# Side-chain replacements in a nanobody against a Mut7-C protein

The target was a bacterial ubiquitin Mut7-C domain-containing protein, possibly just one domain of it, and the binder was a 124-residue nanobody. All structures and binding effects were computed rather than measured.

Target sequence: MALRLMLAATLRRYIPGYNGETGYEVSVEQASTVRDLCRQLRVPEKEVKLIMIDGVAAGWDSILTGNERVALFPPIGGG

Starting nanobody: EVQLVESGGGLVKPGGSLRLSCAASGFTDSDRPMAWFRQAPGKEREFVSAILRKGMKLYADSVKGRFTISRDNAKNSLYLQMNSLRAEDTAVYYCAAAANPYYSPFTEEYYAYWGQGTLVTVSS

Predicted complex (target, then binder):
């Protein structure tokens, strides 16, 4: 089906038209990693602190098959 | 030399369909990101859809569910199937191909090669 990309806080600025309620739908035809997804969409790796896939903590090299809910969170600032 | 030539534009009634084609030549990278942009009269050119490496597809929110991007690497052609057309879809549609990885694929700056455009008019 389609991968749903959920972006927290400032990361939303990298996806024009990002919908805060539903996120952004991405069609993924071939196996990719979270790293490849971010690189292609130009979401900087250094601005992503936490990766969640279907509610479970994941890594940059986690494999995406195209049906997942991927959530990305930036560093929490201040203190 | 790199060339992109669009075709398939025309006049269609609301609710109708059109399929745009873009013939690409001069590229050696068959997985090169390509996109469709459009420019309505009096407006800035806007992103419509892109196909990125490994077949990853992106759509503007305004066309999602109605437009489908596809590519035929054997024919070096990019396609845009446009269904359920609306008056607001009236624009010159441009095919574009990537050359600059510093920019977002949603922006014009990502694309260095552009066709001359094909006009789509959606009118009663």
């Amino acid at each position: 089906m389609a991968l749903r990309l959920m972006l927290a806080a400032t990361l939303r600025r990298y996806i024009p038209g990002y919908n805060g309620e539903t996120g952004y739908e991405v069609s993924v035809e071939q196996a990719s990693t979270v790293r490849d997804l971010c690189r292609q969409l130009r979401v900087p790796e250094k601005e992503v602190k936490l990766i969640m896939i279907d509610g479970v903590a994941a890594g940059w090299d986690s494999i995406l098959t195209g049906n997942e809910r991927v959530a990305l969170f930036p560093p929490i600032g201040g203190g | 030399e790199v060339q992109l030539v669009e075709s398939g534009g025309g006049l269609v009634k609301p609710g109708g369909s059109l399929r745009l084609s873009c013939a690409a030549s001069g590229f050696t990278d068959s997985d090169r990101p390509m996109a469709w942009f459009r420019q309505a009269p009096g407006k800035e050119r806007e992103f419509v859809s892109a196909i990125l490496r490994k077949g990853m597809k992106l759509y503007a929110d305004s066309v999602k569910g109605r437009f489908t991007i596809s590519r035929d690497n054997a024919k070096n052609s990019l396609y845009l199937q446009m269904n359920s057309l609306r008056a607001e879809d009236t624009a010159v549609y441009y095919c574009a191909a990537a050359a600059n990885p510093y920019y977002s694929p949603f922006t014009e700056e990502y694309y260095a090669y552009w066709g001359q455009g094909t006009l789509v008019t959606v009118s009663s």

Numbering runs sequentially along each chain, not by an antibody scheme, and residues belong to the nanobody unless assigned to the target.

The site included a target strand (Tyr24 to Ser27), a helix bearing Leu37, Gln40 and Leu41, and loops carrying Pro16, Glu29 and Arg42. The nanobody's CDR2 loop lay along the strand and helix, while CDR3 reached target Pro16 and Arg42. The starting design served as the first running best.

## Variant 1: Leu52Thr, Lys54Gln, Pro105Val and Phe106Val

The binder carrying these four replacements was predicted to bind far worse than the running best. In CDR2, Leu52 had rested against target Gln40 and Lys54 against target Gln30. In CDR3, Pro105 had covered target Leu41 and Arg42, and Phe106 target Ile15, Pro16 and Tyr24. No reliable binding pose emerged, so lost packing was only a plausible explanation.

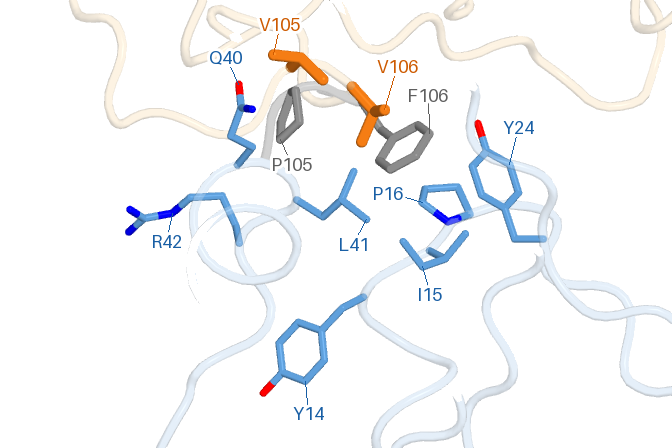
Phe106Val and Pro105Val overlaid on the earlier pose near target Pro16, Tyr24 and Leu41, with old side chains gray, new ones orange and target residues blue. The close-ups each come from a single predicted structure, whose polar contacts are dashed; the text goes by what most predictions agree on, which may be fewer bonds.

## Variant 2: Tyr103Arg

Checked in silico, Tyr103Arg looked like a downgrade. This CDR3 tyrosine had only grazed target Arg42, and the arginine variant could not be placed with confidence. So faint a contact did little to explain the loss.

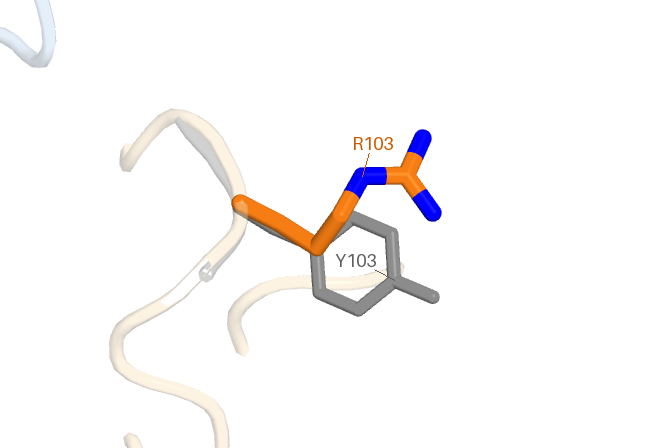
Tyr103Arg, with no target residue close enough to draw.

## Variant 3: Gly55Arg, Pro101Gly, Tyr103Arg and Thr107Arg

Put simply, these replacements were predicted to make the binder stick more tightly. In CDR2, Arg55 brushed target Gln30 as well as Ser27 and Glu29, which glycine had already skimmed. In CDR3, Gly101 kept proline's backbone hydrogen bond to target Arg42, Arg103 added another, and the unchanged Ser104 settled against the same residue. Position 107 made no lasting contact before or after.

All four were carried forward. Tyr103Arg had hurt alone, so its companions either outweighed it or changed its effect.

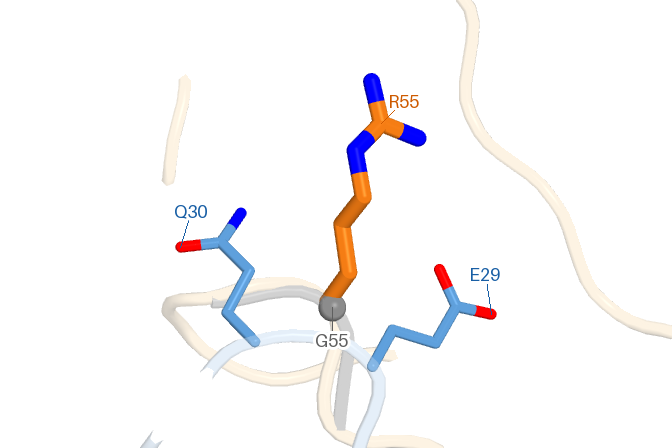
Gly55Arg beside target Glu29 and Gln30.

## Variant 4: Leu58Trp

Owing to Leu58Trp, the modelled complex weakened sharply. This CDR2 leucine had nestled among target Tyr24, Val26 and Leu41, whereas tryptophan gave no dependable pose. Both side chains are hydrophobic, but the rigid indole was probably too large for the space.

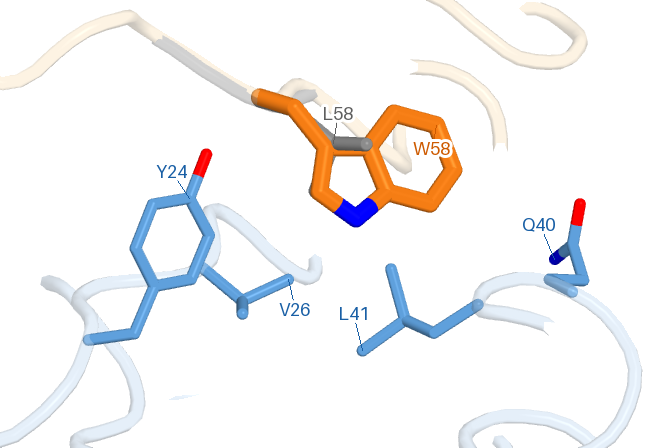
Leu58Trp overlaid on the earlier pose among target Tyr24, Val26 and Leu41.

## Variant 5: Arg53Trp, Arg55Ile, Pro105Ala and Phe106Trp

As a variant of the running best, this combination was a much weaker predicted binder. Arg53 had made a backbone hydrogen bond to target Gln40, and Arg55 had lain near target Glu29. Pro105 and Phe106 had together covered target Ile15, Pro16, Tyr24 and Leu41. Resizing that pair may have spoiled the fit, but the new pose was uncertain and no replacement could be singled out.

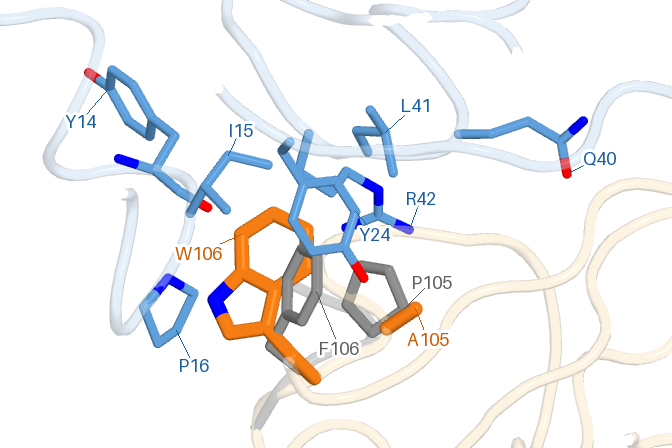
Phe106Trp and Pro105Ala overlaid on the earlier pose near target Pro16, Tyr24 and Leu41.

## Variant 6: Met56Tyr

The binder carrying Met56Tyr fell far short of the running best in predicted binding. This CDR2 methionine had fitted against target Val26, Leu37 and Gln40, between strand and helix. Tyrosine yielded no convincing pose, perhaps because a flat ring cannot follow a groove as a flexible chain can.

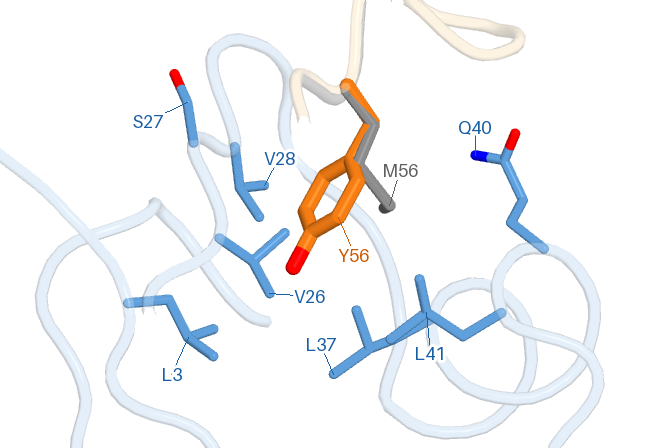
Met56Tyr overlaid on the earlier pose near target Val26, Leu37 and Gln40.

## Variant 7: Arg103Gln and Tyr110Asp

In silico, this CDR3 pair looked like a step down. Gln103 merely brushed target Arg42, where arginine had made a backbone hydrogen bond, and Asp110 lost the tyrosine's packing against that residue. Gly101 also lost its bond there, although Tyr102 gained contact. Placing a negative charge near an arginine thus produced no salt bridge, and the loop's hold apparently loosened.

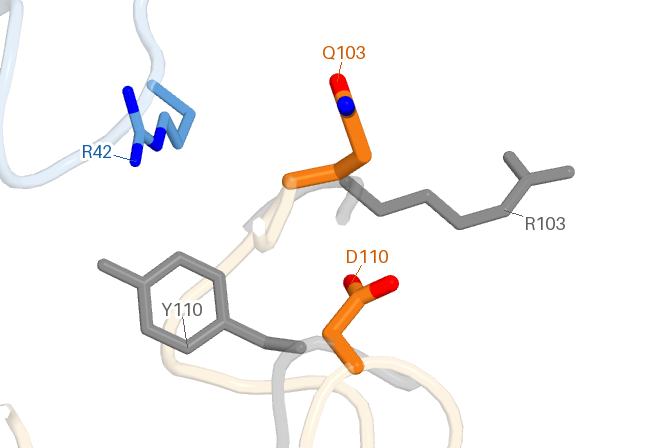
Arg103Gln and Tyr110Asp around target Arg42.

## Variant 8: Tyr102Asp and Phe106Glu

These two CDR3 replacements made the binder stick more tightly in the prediction. Asp102, like the tyrosine, hardly touched target Arg42. Glu106 gave up phenylalanine's contacts with target Ile15 and Leu41 but still lay against target Pro16 and Tyr24, adding hydrogen bonds to that tyrosine and the backbone of target Gly17. Glutamate plausibly suited this patch because its carbon stem can pack while its tip accepts hydrogen bonds.

Ser104 shifted from target Arg42 to Pro16, where Arg107 joined it. Meanwhile, Lys57 lost its packing on target Ser27, and Tyr59 its backbone bond to target Tyr24. Both replacements were carried forward.

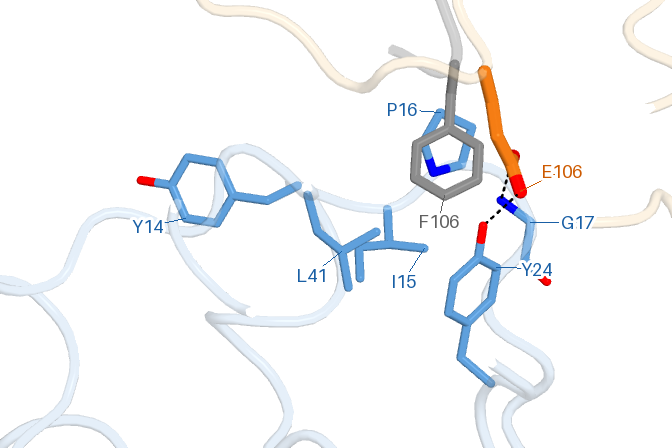
Phe106Glu near target Pro16, Gly17 and Tyr24.

## Variant 9: Arg103Tyr and Glu106Met

With Arg103Tyr and Glu106Met, the computed complex weakened. Arg103 by now only skimmed target Arg42, as did tyrosine. Met106 lay against target Ile15, Pro16 and Tyr24 but lacked both of glutamate's hydrogen bonds. Their loss was the likelier cause, although the two replacements were not separated.

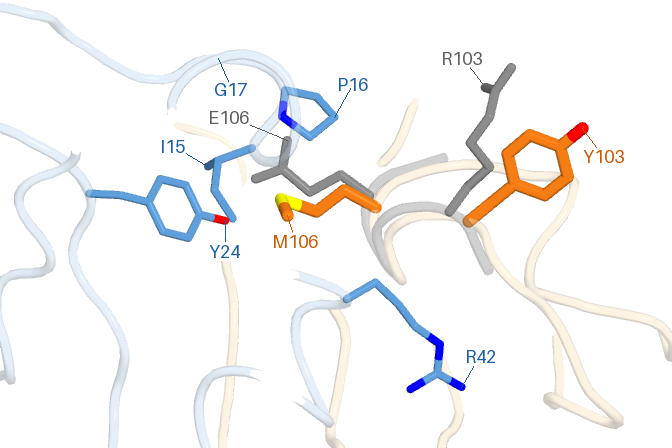
Glu106Met and Arg103Tyr with target Pro16, Gly17, Tyr24 and Arg42.

## Variant 10: Arg55Gly

Relative to the running best, Arg55Gly was a weaker predicted binder. Arg55 had by this stage formed a salt bridge with target Glu29, while glycine scarcely reached target Ser27 and Glu29. This lone reversal showed that the arginine contributed, most likely through that charge pair.

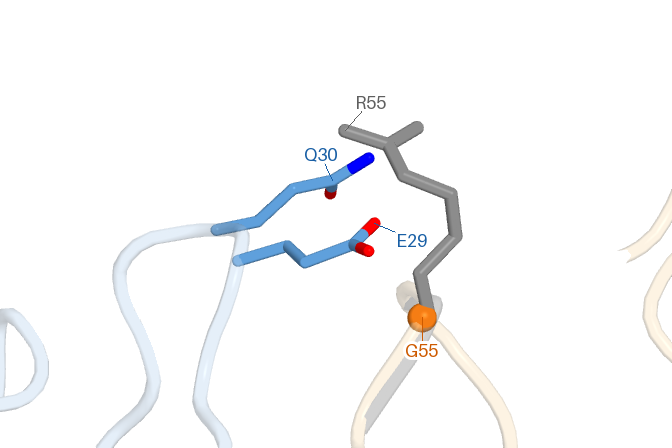
Arg55Gly beside target Glu29 and Gln30.

## Variant 11: Ala112Gly

The binder carrying Ala112Gly outperformed the running best in predicted binding, and the replacement was kept. Neither residue at this CDR3 position touched the target steadily, so contacts did not explain the gain. Glycine's greater backbone freedom may have helped the loop settle.

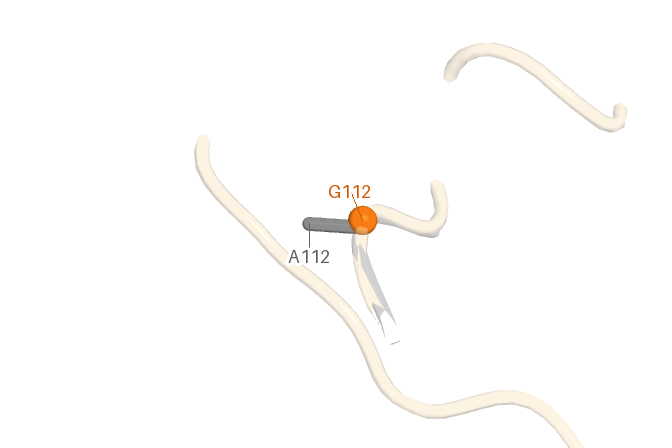
Ala112Gly, with no target residue close enough to draw.

## Variant 12: Arg55Gly, Arg103Tyr, Glu106Phe and Tyr110His

Checked by computation, this set looked like a major downgrade. It removed the side chains behind three interactions: Arg55's salt bridge to target Glu29, Glu106's hydrogen bonds to target Gly17 and Tyr24, and Tyr110's packing against target Arg42. Arg103 had made only a glancing contact. The losses may have added up, but there was no trustworthy pose to inspect.

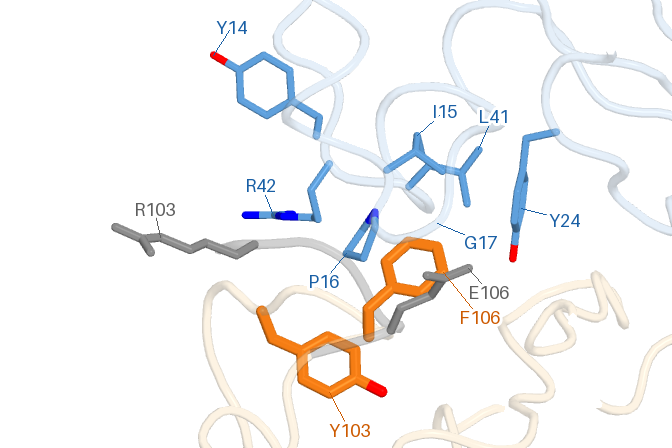
Glu106Phe and Arg103Tyr with target Pro16, Gly17, Tyr24 and Arg42.

## Variant 13: Leu52Asp

In short, Leu52Asp was predicted to make the binder stick far less tightly. Leucine had leaned on target Gln40, and the aspartate variant found no well-defined pose. A shorter, charged side chain probably sacrificed that packing and was costly to remove from water.

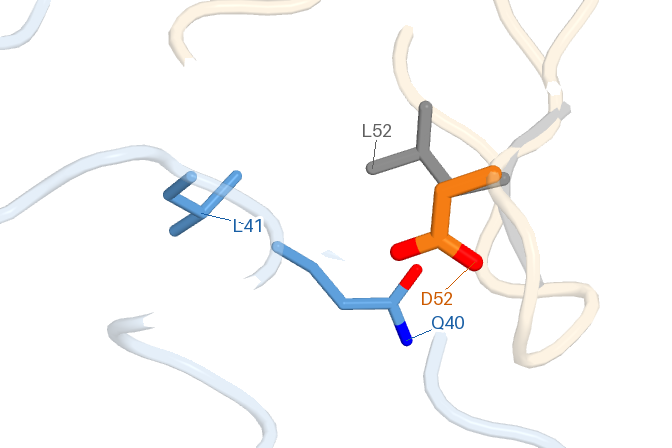
Leu52Asp overlaid on the earlier pose near target Gln40 and Leu41.

## Variant 14: Arg55Glu and Glu106Ile

Owing to this pair, the modelled complex weakened greatly. Glu55 put a negative charge where arginine had paired with target Glu29, and isoleucine's side chain could not hydrogen-bond to target Gly17 or Tyr24. Repulsion and lost bonds were both plausible causes, though the variant's placement remained unresolved.

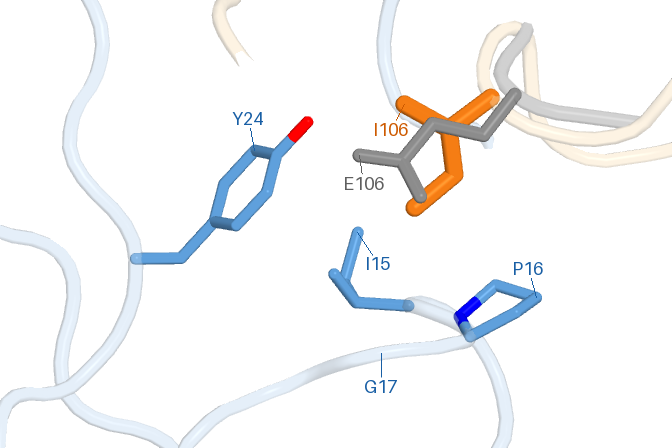
Glu106Ile near target Ile15, Pro16, Gly17 and Tyr24.

## Variant 15: Arg103Ile and Arg107Ser

As a variant of the running best, this CDR3 pair was expected to bind much more weakly. Position 103 stayed in faint contact with target Arg42, but the short Ser107 hardly reached target Pro16, against which arginine had rested. Framework Lys64 also lost a salt bridge with target Glu25. Either loss could have mattered, as could removing two positive charges.

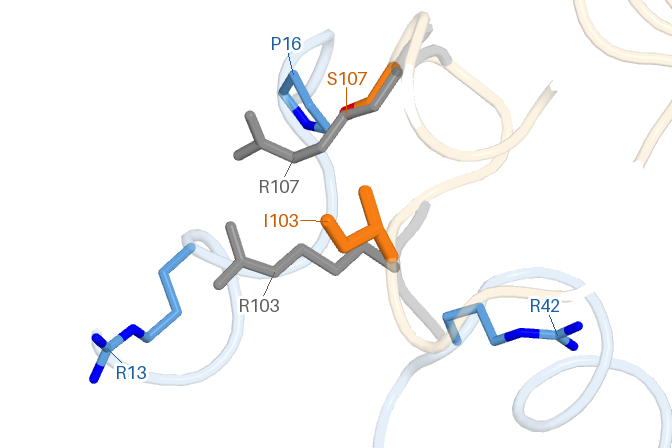
Arg107Ser and Arg103Ile with target Arg13, Pro16 and Arg42.

## Variant 16: Lys57Arg, Leu58Thr, Gly101Lys and Arg107Lys

The binder carrying these replacements was predicted to underperform the running best by a wide margin. Arg57 kept the backbone pairing with target Ser27 and the salt bridge to target Glu29, and added contacts with that serine. Lys101 and Lys107 preserved their predecessors' contacts. Thr58 gained a hydrogen bond to target Tyr24 but no longer reached target Leu41, while Lys54 moved from target Gln30 to Asp36.

A small polar residue in leucine's hydrophobic niche was a reasonable suspect, but the largely preserved contacts did not account for so large a drop.

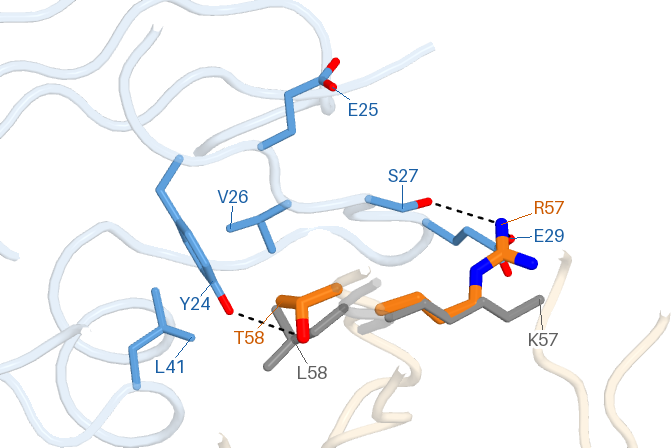
Leu58Thr and Lys57Arg with target Tyr24, Val26, Ser27, Glu29 and Leu41.

## Variant 17: Pro105Asp

Tested in silico, Pro105Asp looked like a severe downgrade. This CDR3 proline had sat against target Leu41, and no credible pose was found with aspartate. The replacement presumably set a charge against a hydrophobic surface and removed a restraint on the loop.

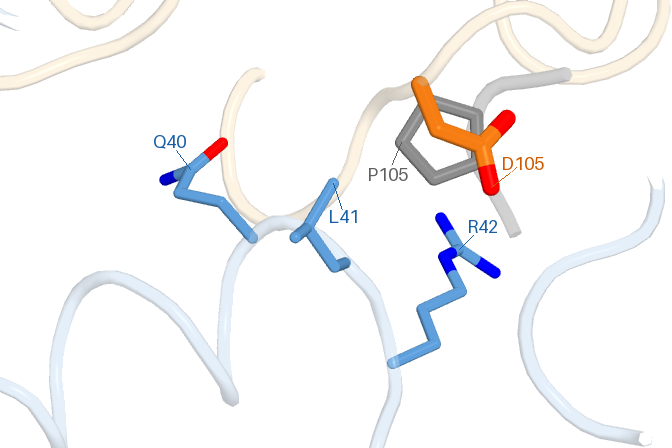
Pro105Asp overlaid on the earlier pose near target Gln40, Leu41 and Arg42.

## The overall best and what this target wants

Variant 11 was the overall best, with far better predicted binding than the start and a confidently modelled interface. It carried Gly55Arg, Pro101Gly, Tyr102Asp, Tyr103Arg, Phe106Glu, Thr107Arg and Ala112Gly.

Final nanobody: EVQLVESGGGLVKPGGSLRLSCAASGFTDSDRPMAWFRQAPGKEREFVSAILRKRMKLYADSVKGRFTISRDNAKNSLYLQMNSLRAEDTAVYYCAAAANGDRSPEREEYYGYWGQGTLVTVSS

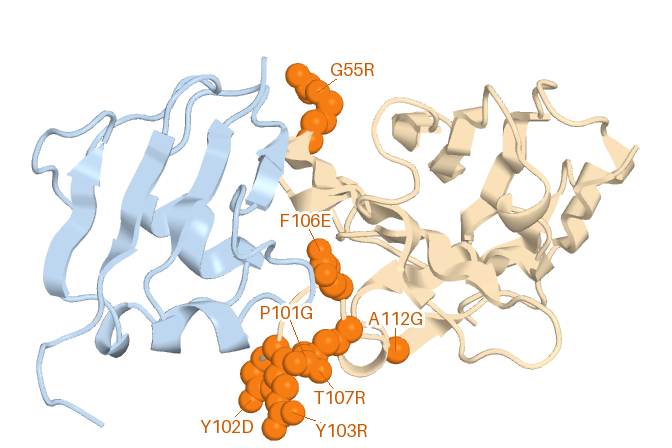
The whole final complex, with the target pale blue, the binder pale orange and side chains that differ from the start as orange spheres.

The predictions favored a core of moderately sized nonpolar side chains: Leu52 against target Gln40, Met56 between target Val26 and Leu37, Leu58 among target Tyr24, Val26 and Leu41, and Pro105 on target Leu41. Beside these, Lys57 paired its backbone with target Ser27.

Around that core, they favored long polar side chains with matching partners: arginine at 55 for target Glu29 and, on evidence from combined replacements, glutamate at 106 for target Gly17 and Tyr24. The preferred CDR3 also held target Pro16 with Arg107, and target Arg42 with Tyr110 and a backbone bond from Gly101, though none of these was tested alone. Glycine at 112 helped without steady contact.

The predictions argued against bulky aromatics at 56 and 58, aspartate at 52 and 105, and removing the positive charge at 55. Every combination that put a hydrophobic residue in place of Glu106 also fared worse.